# A helical minibinder against Listeria LMHCC_1569

The target, UPF0223 protein LMHCC_1569 from Listeria monocytogenes serotype 4a: MEYSYPLNPDWTTEEMTIVVQFLEAIERAYEKGIDTQELKDKYRAFKHVVPAKGEEKRIGIDFEKASGYSAYKVMQLVKNATTSKIKMQP

The starting binder, 87 residues long: SSNPEDDAADEKKFLADIKEVIEIYRARIAKAAKDDSLSPKDKLRRMYKARLIKVHIMEVHYNKLLKGKSPEFKKKMKKVFKKLLKQ

A model of the two together, with the target as the first chain:
Amino acid sequence: MEYSYPLNPDWTTEEMTIVVQFLEAIERAYEKGIDTQELKDKYRAFKHVVPAKGEEKRIGIDFEKASGYSAYKVMQLVKNATTSKIKMQP
Amino acid sequence: SSNPEDDAADEKKFLADIKEVIEIYRARIAKAAKDDSLSPKDKLRRMYKARLIKVHIMEVHYNKLLKGKSPEFKKKMKKVFKKLLKQ
């Protein structure tokens, strides 16, 4: 099943792409797993596009409603991760 | 009716934005096709998803372009956008 990414029309193409790359990293964390440093790097780039915590939360909620994947839970796991790979449990 | 100078400038920016999206996602599709770490099925899945994301971002730019525009401008740009979607 395909879903829409929660993109802000005021973003440039580059900014939209950065946000999509982060959301794709969240998908990978749930699906086959993702390299911890890769996820951290993509989150850092995402935060430059979306520095406000309120907007970050809104994007995460909208994405979870569409996909079933929680960016919040993934980033909580990353915060305390010592492993080279992030893989969310079902 | 819309201001022709603003419409022309907005169309020019829109076409530049669409060109950028197509270039980014064409490169991502090519990268997936050449990734020897992916099974043939995973290559196809990733290429298909990249095309869907390309179309979605193109639609975001398109909807922004049309905001507040005349029906004439919208009709013109619908034809243009249909052609761009084939790329």
């Amino acid at each position: 099943m395909e879903y829409s990414y929660p993109l802000n029309p005021d973003w440039t193409t580059e900014e939209m792409t950065i946000v999509v790359q982060f959301l794709e990293a969240i998908e990978r964390a749930y699906e086959k797993g993702i390299d911890t440093q890769e996820l951290k790097d993509k989150y850092r780039a995402f935060k430059h596009v979306v520095p406000a915590k309120g907007e970050e939360k809104r994007i995460g909620i909208d994405f979870e409603k569409a996909s079933g994947y929680s960016a919040y839970k993934v980033m909580q796991l990353v915060k305390n991760a010592t492993t080279s790979k992030i893989k969310m449990q079902p | 009716s819309s201001n022709p100078e603003d419409d022309a400038a907005d169309e020019k920016k829109f076409l530049a934005d669409i060109k950028e999206v197509i270039e980014i996602y064409r490169a991502r599709i090519a990268k997936a096709a050449k990734d020897d770490s992916l099974s043939p099925k995973d290559k196809l899945r990733r290429m298909y998803k990249a095309r869907l994301i390309k179309v979605h971002i193109m639609e975001v730019h398109y909807n922004k372009l049309l905001k507040g525009k005349s029906p004439e401008f919208k009709k013109k740009m619908k034809k243009v956008f249909k052609k761009l979607l084939k790329q």

The site combines the target's N-terminal loop, including S4, Y5, L7 and P9, with a helical surface running from T13, M16 and V20 to the charged E24, E27 and K32. Binder helix 2 lies across both, while helix 1 reaches target T13 and E24. All structures and effects here come from a structural model, so they are plausible predictions that remain untested.

Substitutions are always in the binder, and each mutant is made from and compared with the template, the best design so far.

## The loop and the helical surface

D17K and V60F change a helix 1 aspartate that grazes target T13 and a helix 2 valine resting on target L7, P9 and M16. Predicted binding is slightly stronger, and this becomes the template. K17 stays peripheral, while F60 also reaches target N8. The binder shifts, gaining helix 1 contacts but losing salt bridges, a trade that may explain the small margin.

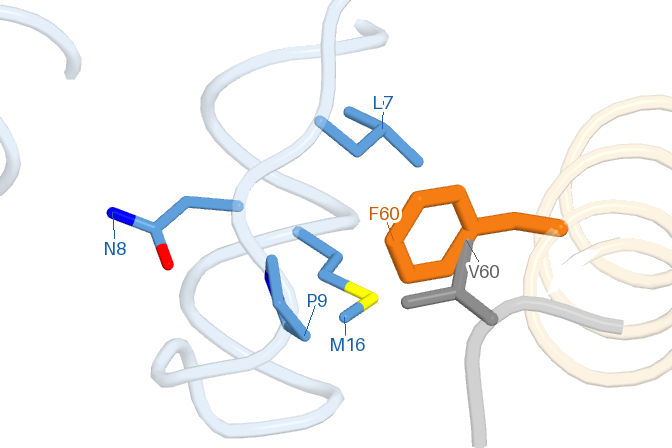
V60F, with the old side chain gray, the new one orange, and target L7, N8, P9 and M16 blue. Each close-up shows one of several predicted models, with close polar atoms joined by dashes; the text goes by what most predictions agree on, which may be fewer bonds.

R28S shortens a helix 1 arginine that brushes target T17 and Q21, while H56W enlarges a helix 2 histidine lying against target Y5. Predicted binding is far weaker. The binder cannot be placed reliably, so there are no contacts to explain the loss.

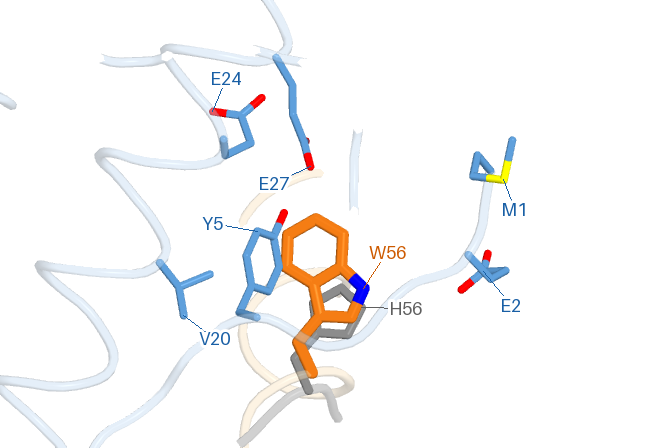
H56W with target Y5, V20, E24 and E27.

R45K, H56Q and F60V all fall in helix 2. R45 has no lasting partner, H56 touches target Y5, and F60 covers target L7 to P9 and M16. Predicted binding is essentially unchanged, and the template stays. Q56 hydrogen-bonds to the target's Y5 backbone, and V60 keeps target P9 and M16. The salt bridges return as helix 1 loses packing, so the changes may cancel.

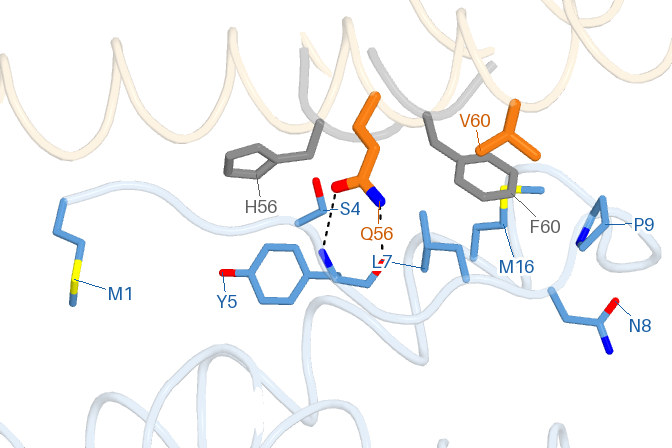
F60V and H56Q with target S4, Y5, L7, P9 and M16.

E20S and K64M replace a helix 1 glutamate hydrogen-bonded to target T13 and a helix 2 lysine lying on target P9. The pair greatly weakens predicted binding. M64 still meets the proline, but S20 hardly reaches the threonine. Lost reach at position 20 is a plausible cause, although the methionine may contribute.

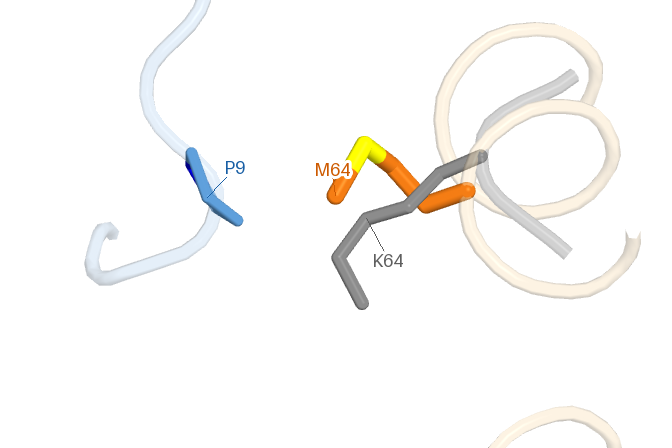
K64M beside target P9.

K17D restores the aspartate at the fringe of target T13, and L52K replaces a helix 2 leucine with no regular target contact. Binding is predicted to be slightly stronger, so both are carried forward. D17 remains marginal and K52 only skims target M1. The pose shifts, but the contacts offer no clear reason for the gain.

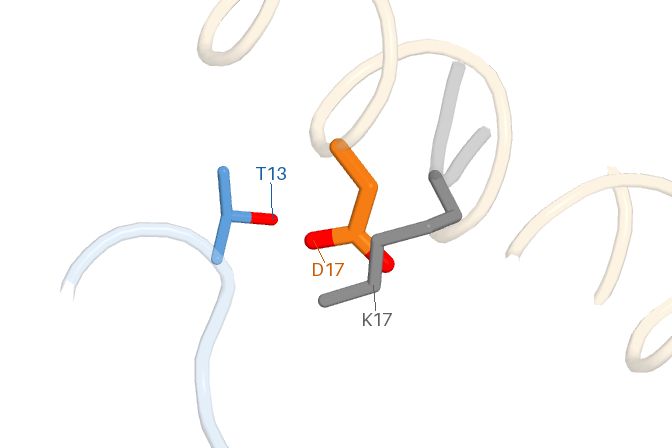
K17D beside target T13.

L38E alters a binder loop residue with no settled partner, and F60V removes the ring from target L7, N8, P9 and M16. Predicted binding holds level, and neither is kept. V60 retains all of that patch except N8, suggesting that a small hydrophobic side chain is enough here.

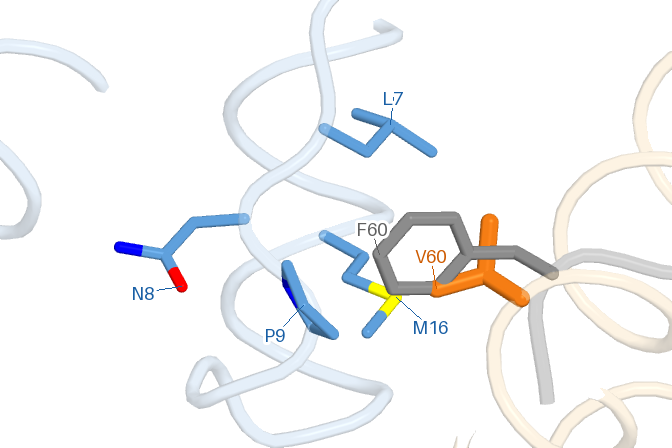
F60V with target L7, N8, P9 and M16.

## The acidic patch and the surface around target Y5

In helix 2, D42W and K49Y replace residues that form salt bridges with target K32 and E27, respectively. Predicted binding becomes much weaker. In the shifted pose, W42 finds no stable partner and Y49 leans on target R28. Aromatic packing probably cannot replace the charge pairing, though the two losses cannot be separated.

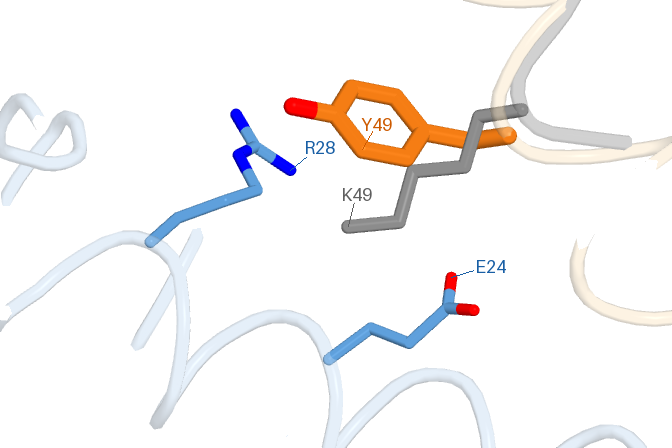
K49Y with target E24 and R28, the old binder overlaid on the new pose.

I53Y and H56W enlarge neighbours on helix 2: I53 sits on target M1, Y5, V20 and E24, while H56 touches target M1, S4 and Y5 and hydrogen-bonds to the Y5 backbone. The result is far weaker predicted binding. Y53 gains a hydrogen bond to target E27, but both residues leave target Y5. The larger rings may fit poorly against this loop.

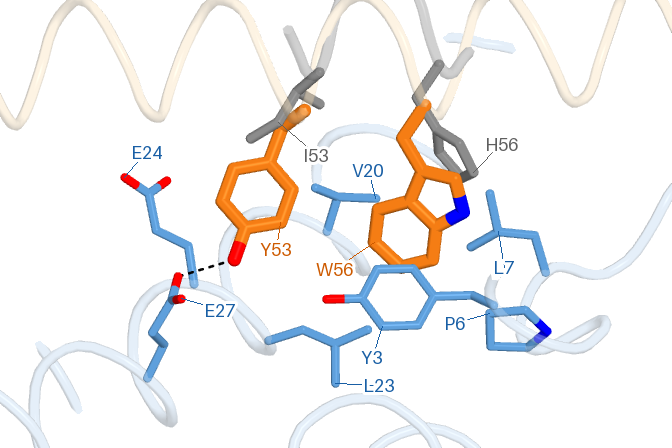
H56W and I53Y with target Y3, P6, V20, L23, E24 and E27.

V21T adds a hydroxyl where helix 1 rests on target T13, and H56Q replaces the histidine bonded to the target's Y5 backbone. Predicted binding weakens sharply. T21 hydrogen-bonds to target T13, and Q56 keeps the backbone bond with less packing. Since glutamine was tolerated in an earlier combination, suspicion falls on the threonine, whose new bond may not repay the cost of shedding water.

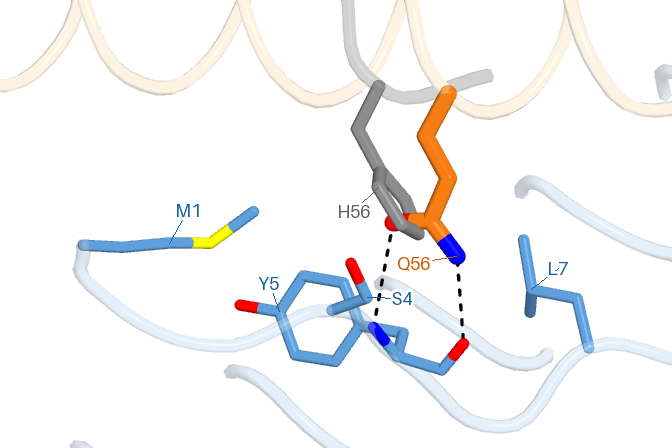
H56Q with target M1, S4, Y5 and L7.

R46K changes a helix 2 arginine near the like-charged target R28, while H56E puts an acid in place of the histidine on target M1, S4 and Y5. There is little change in predicted binding, so the template stands. K46 sits clear of the target, and E56 preserves the bond to the target's Y5 backbone. Position 56 seems to accept different polar groups.

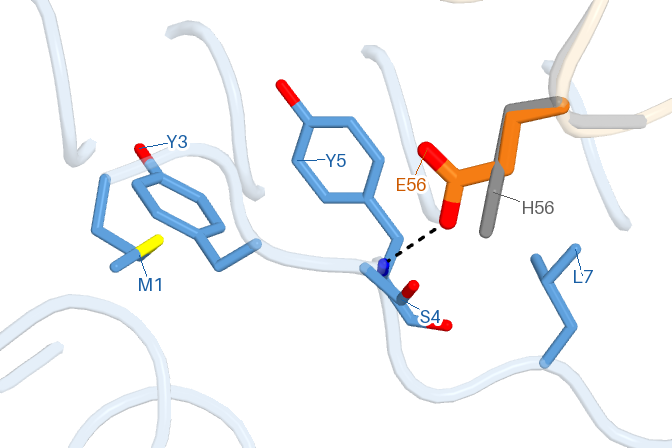
H56E with target M1, Y3, S4, Y5 and L7.

## Around target M16 and P9

I24S removes a helix 1 isoleucine resting on target T17, and I57L reshapes a helix 2 residue loosely touching target L7, M16 and T17. Predicted binding is weaker. L57 settles on target M16, but the binder shifts and its E20 and V21 lose their packing on target T13. Either substitution could have loosened helix 1.

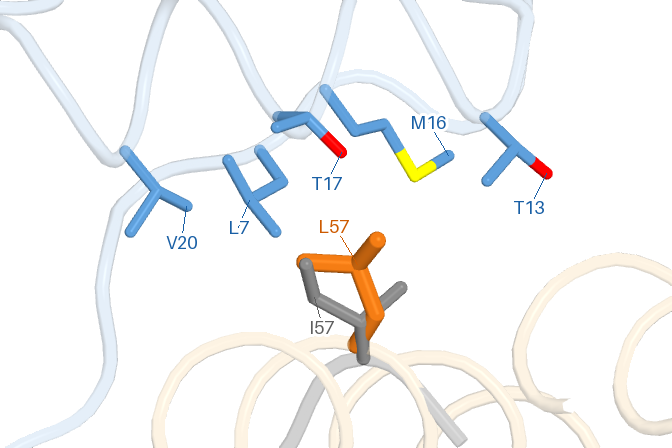
I57L with target L7, T13, M16, T17 and V20.

K49R, H56L and F60V alter the salt bridge to target E27, the hydrogen bond to target Y5 and the ring over target P9 and M16. Much weaker binding is predicted. R49 pairs with target E24 and E27, and V60 holds its patch. L56 lies against target Y5 and L7, but its side chain cannot hydrogen-bond. That is a likely cost, though the arginine may share the blame.

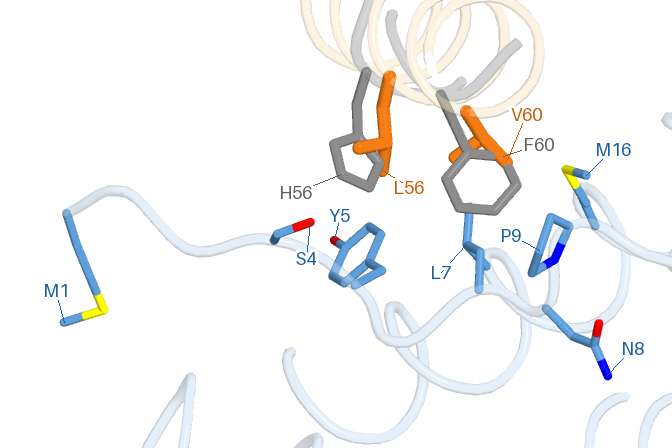
F60V and H56L with target Y5, L7, P9 and M16.

H56N, F60V and K64H change the histidine bonded to target Y5, the ring on target L7 to P9 and M16, and the lysine that touches target P9 and bonds to its backbone. Predicted binding is far stronger, and all three enter the template. N56 keeps the backbone bond, V60 covers target L7, P9 and M16, and H64 lies on the proline. Binder K49 also gains a salt bridge to target E24. Compact side chains may seat helix 2 better, but no substitution can be credited alone.

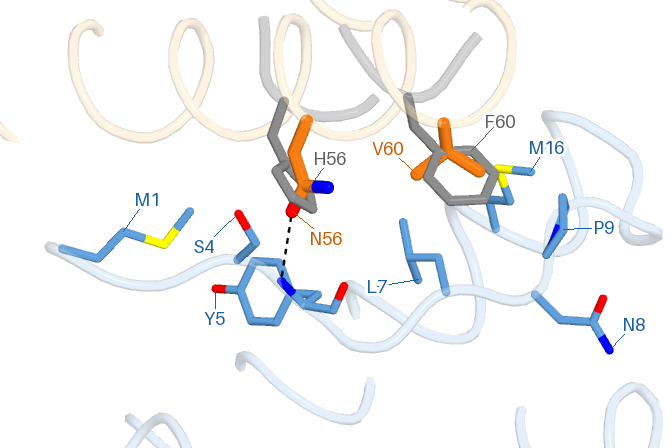
F60V and H56N with target S4, Y5, L7, P9 and M16.

## Along the target helix and the adjoining loop

I53V trims the isoleucine on target Y5, V20 and E24, while E72A changes a helix 3 residue outside the interface. This mutant has weaker predicted binding. V53 no longer reaches target E24, and binder K49 loses its packing there too, suggesting that isoleucine's extra carbon fills useful space.

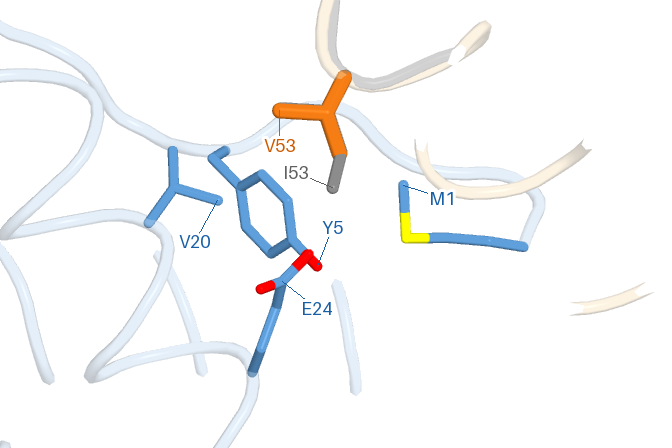
I53V with target M1, Y5, V20 and E24.

D17S and E20Q neutralize helix 1 acids, the first grazing target T13 and the second resting on it. Predicted binding is about the same, and neither is adopted. S17 makes a backbone hydrogen bond with that threonine, and Q20 keeps the packing. At position 20, length may matter more than charge.

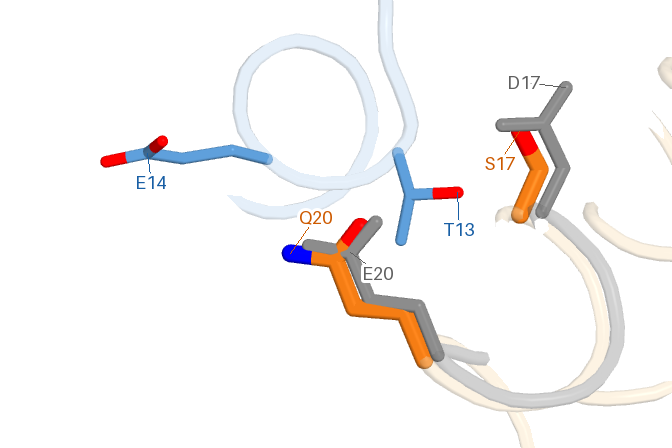
E20Q and D17S with target T13 and E14.

K49N shortens the lysine bridging target E24 and E27, and H64K reverts the histidine on target P9. Predicted binding is far weaker. K64 regains bonds to target P9 and D10, but N49 merely brushes target M1. Leaving the acidic patch probably hurts, and losing the histidine may too.

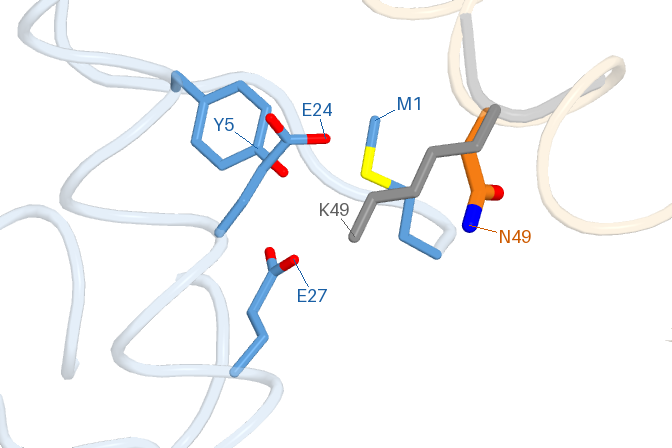
K49N with target M1, Y5, E24 and E27.

K49R and N56Q lengthen that same lysine and the asparagine that touches target S4 and bonds to the Y5 backbone. Binding is predicted to be much weaker. R49 pairs with target E27 and E31, leaving E24, while Q56 keeps the bond and adds packing. The contacts do not readily explain so large a loss, although both mutants with arginine here fare badly.

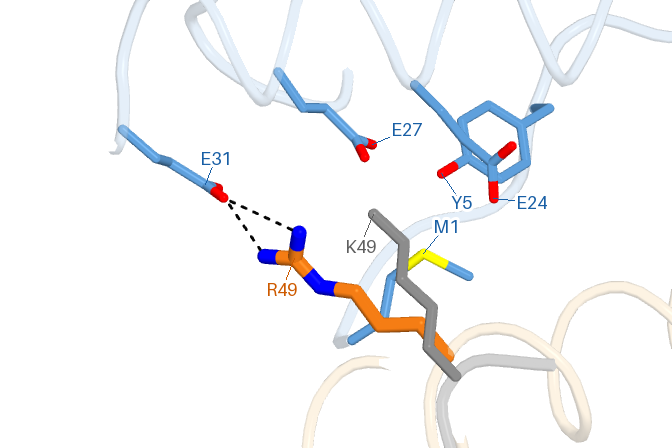
K49R with target E24, E27 and E31.

Y25S removes a helix 1 ring lightly touching target T17 and V20, and N56H reverts the asparagine at target S4 and Y5. Predicted binding comes out weaker. S25 loses touch with the target, while H56 keeps the backbone bond. Asparagine may fit better, or the tyrosine may matter more than its light contacts suggest.

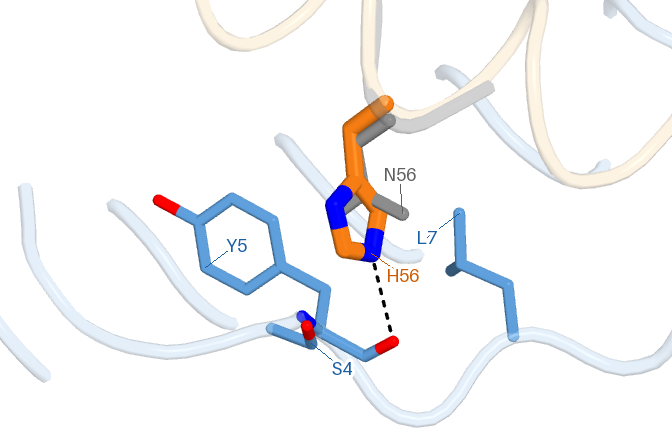
N56H with target S4, Y5 and L7.

## The whole interface

The best design comes from the H56N, F60V and K64H mutant. It differs from the start by L52K, H56N and K64H, and its predicted binding is far stronger, with a confidently modelled interface.

Its sequence: SSNPEDDAADEKKFLADIKEVIEIYRARIAKAAKDDSLSPKDKLRRMYKARKIKVNIMEVHYNHLLKGKSPEFKKKMKKVFKKLLKQ

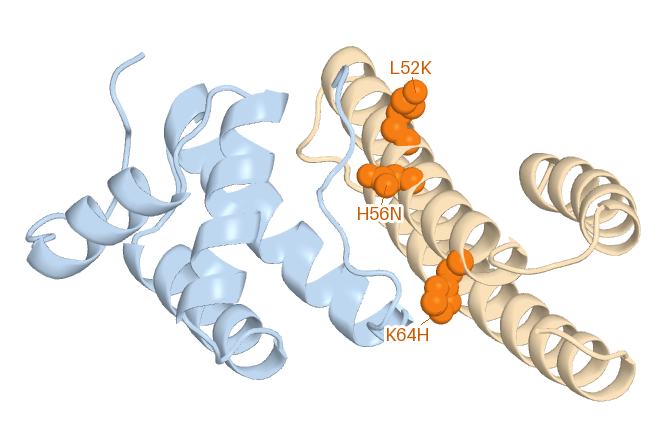
The final complex, with the target pale blue, the binder pale orange, and side chains that differ from the start as orange spheres.

The predictions favor an interface carried by binder helix 2. They favor lysine at 49 between target E24 and E27, isoleucine at 53 on target Y5, V20 and E24, and a compact polar residue at 56 that hydrogen-bonds to the target's Y5 backbone. Modest hydrophobic side chains at 57 and 60 cover target L7, P9 and M16, while histidines at 61 and 64 meet target T13 and P9. On helix 1, they favor glutamate or glutamine at 20 and valine at 21, both against target T13.

Because the substitutions come in groups, the warnings are inferences. The predictions argue against replacing binder K49, even with arginine, putting valine or tyrosine at 53, placing tryptophan or leucine at 56, or cutting positions 20, 24, 25 and 28 down to serine.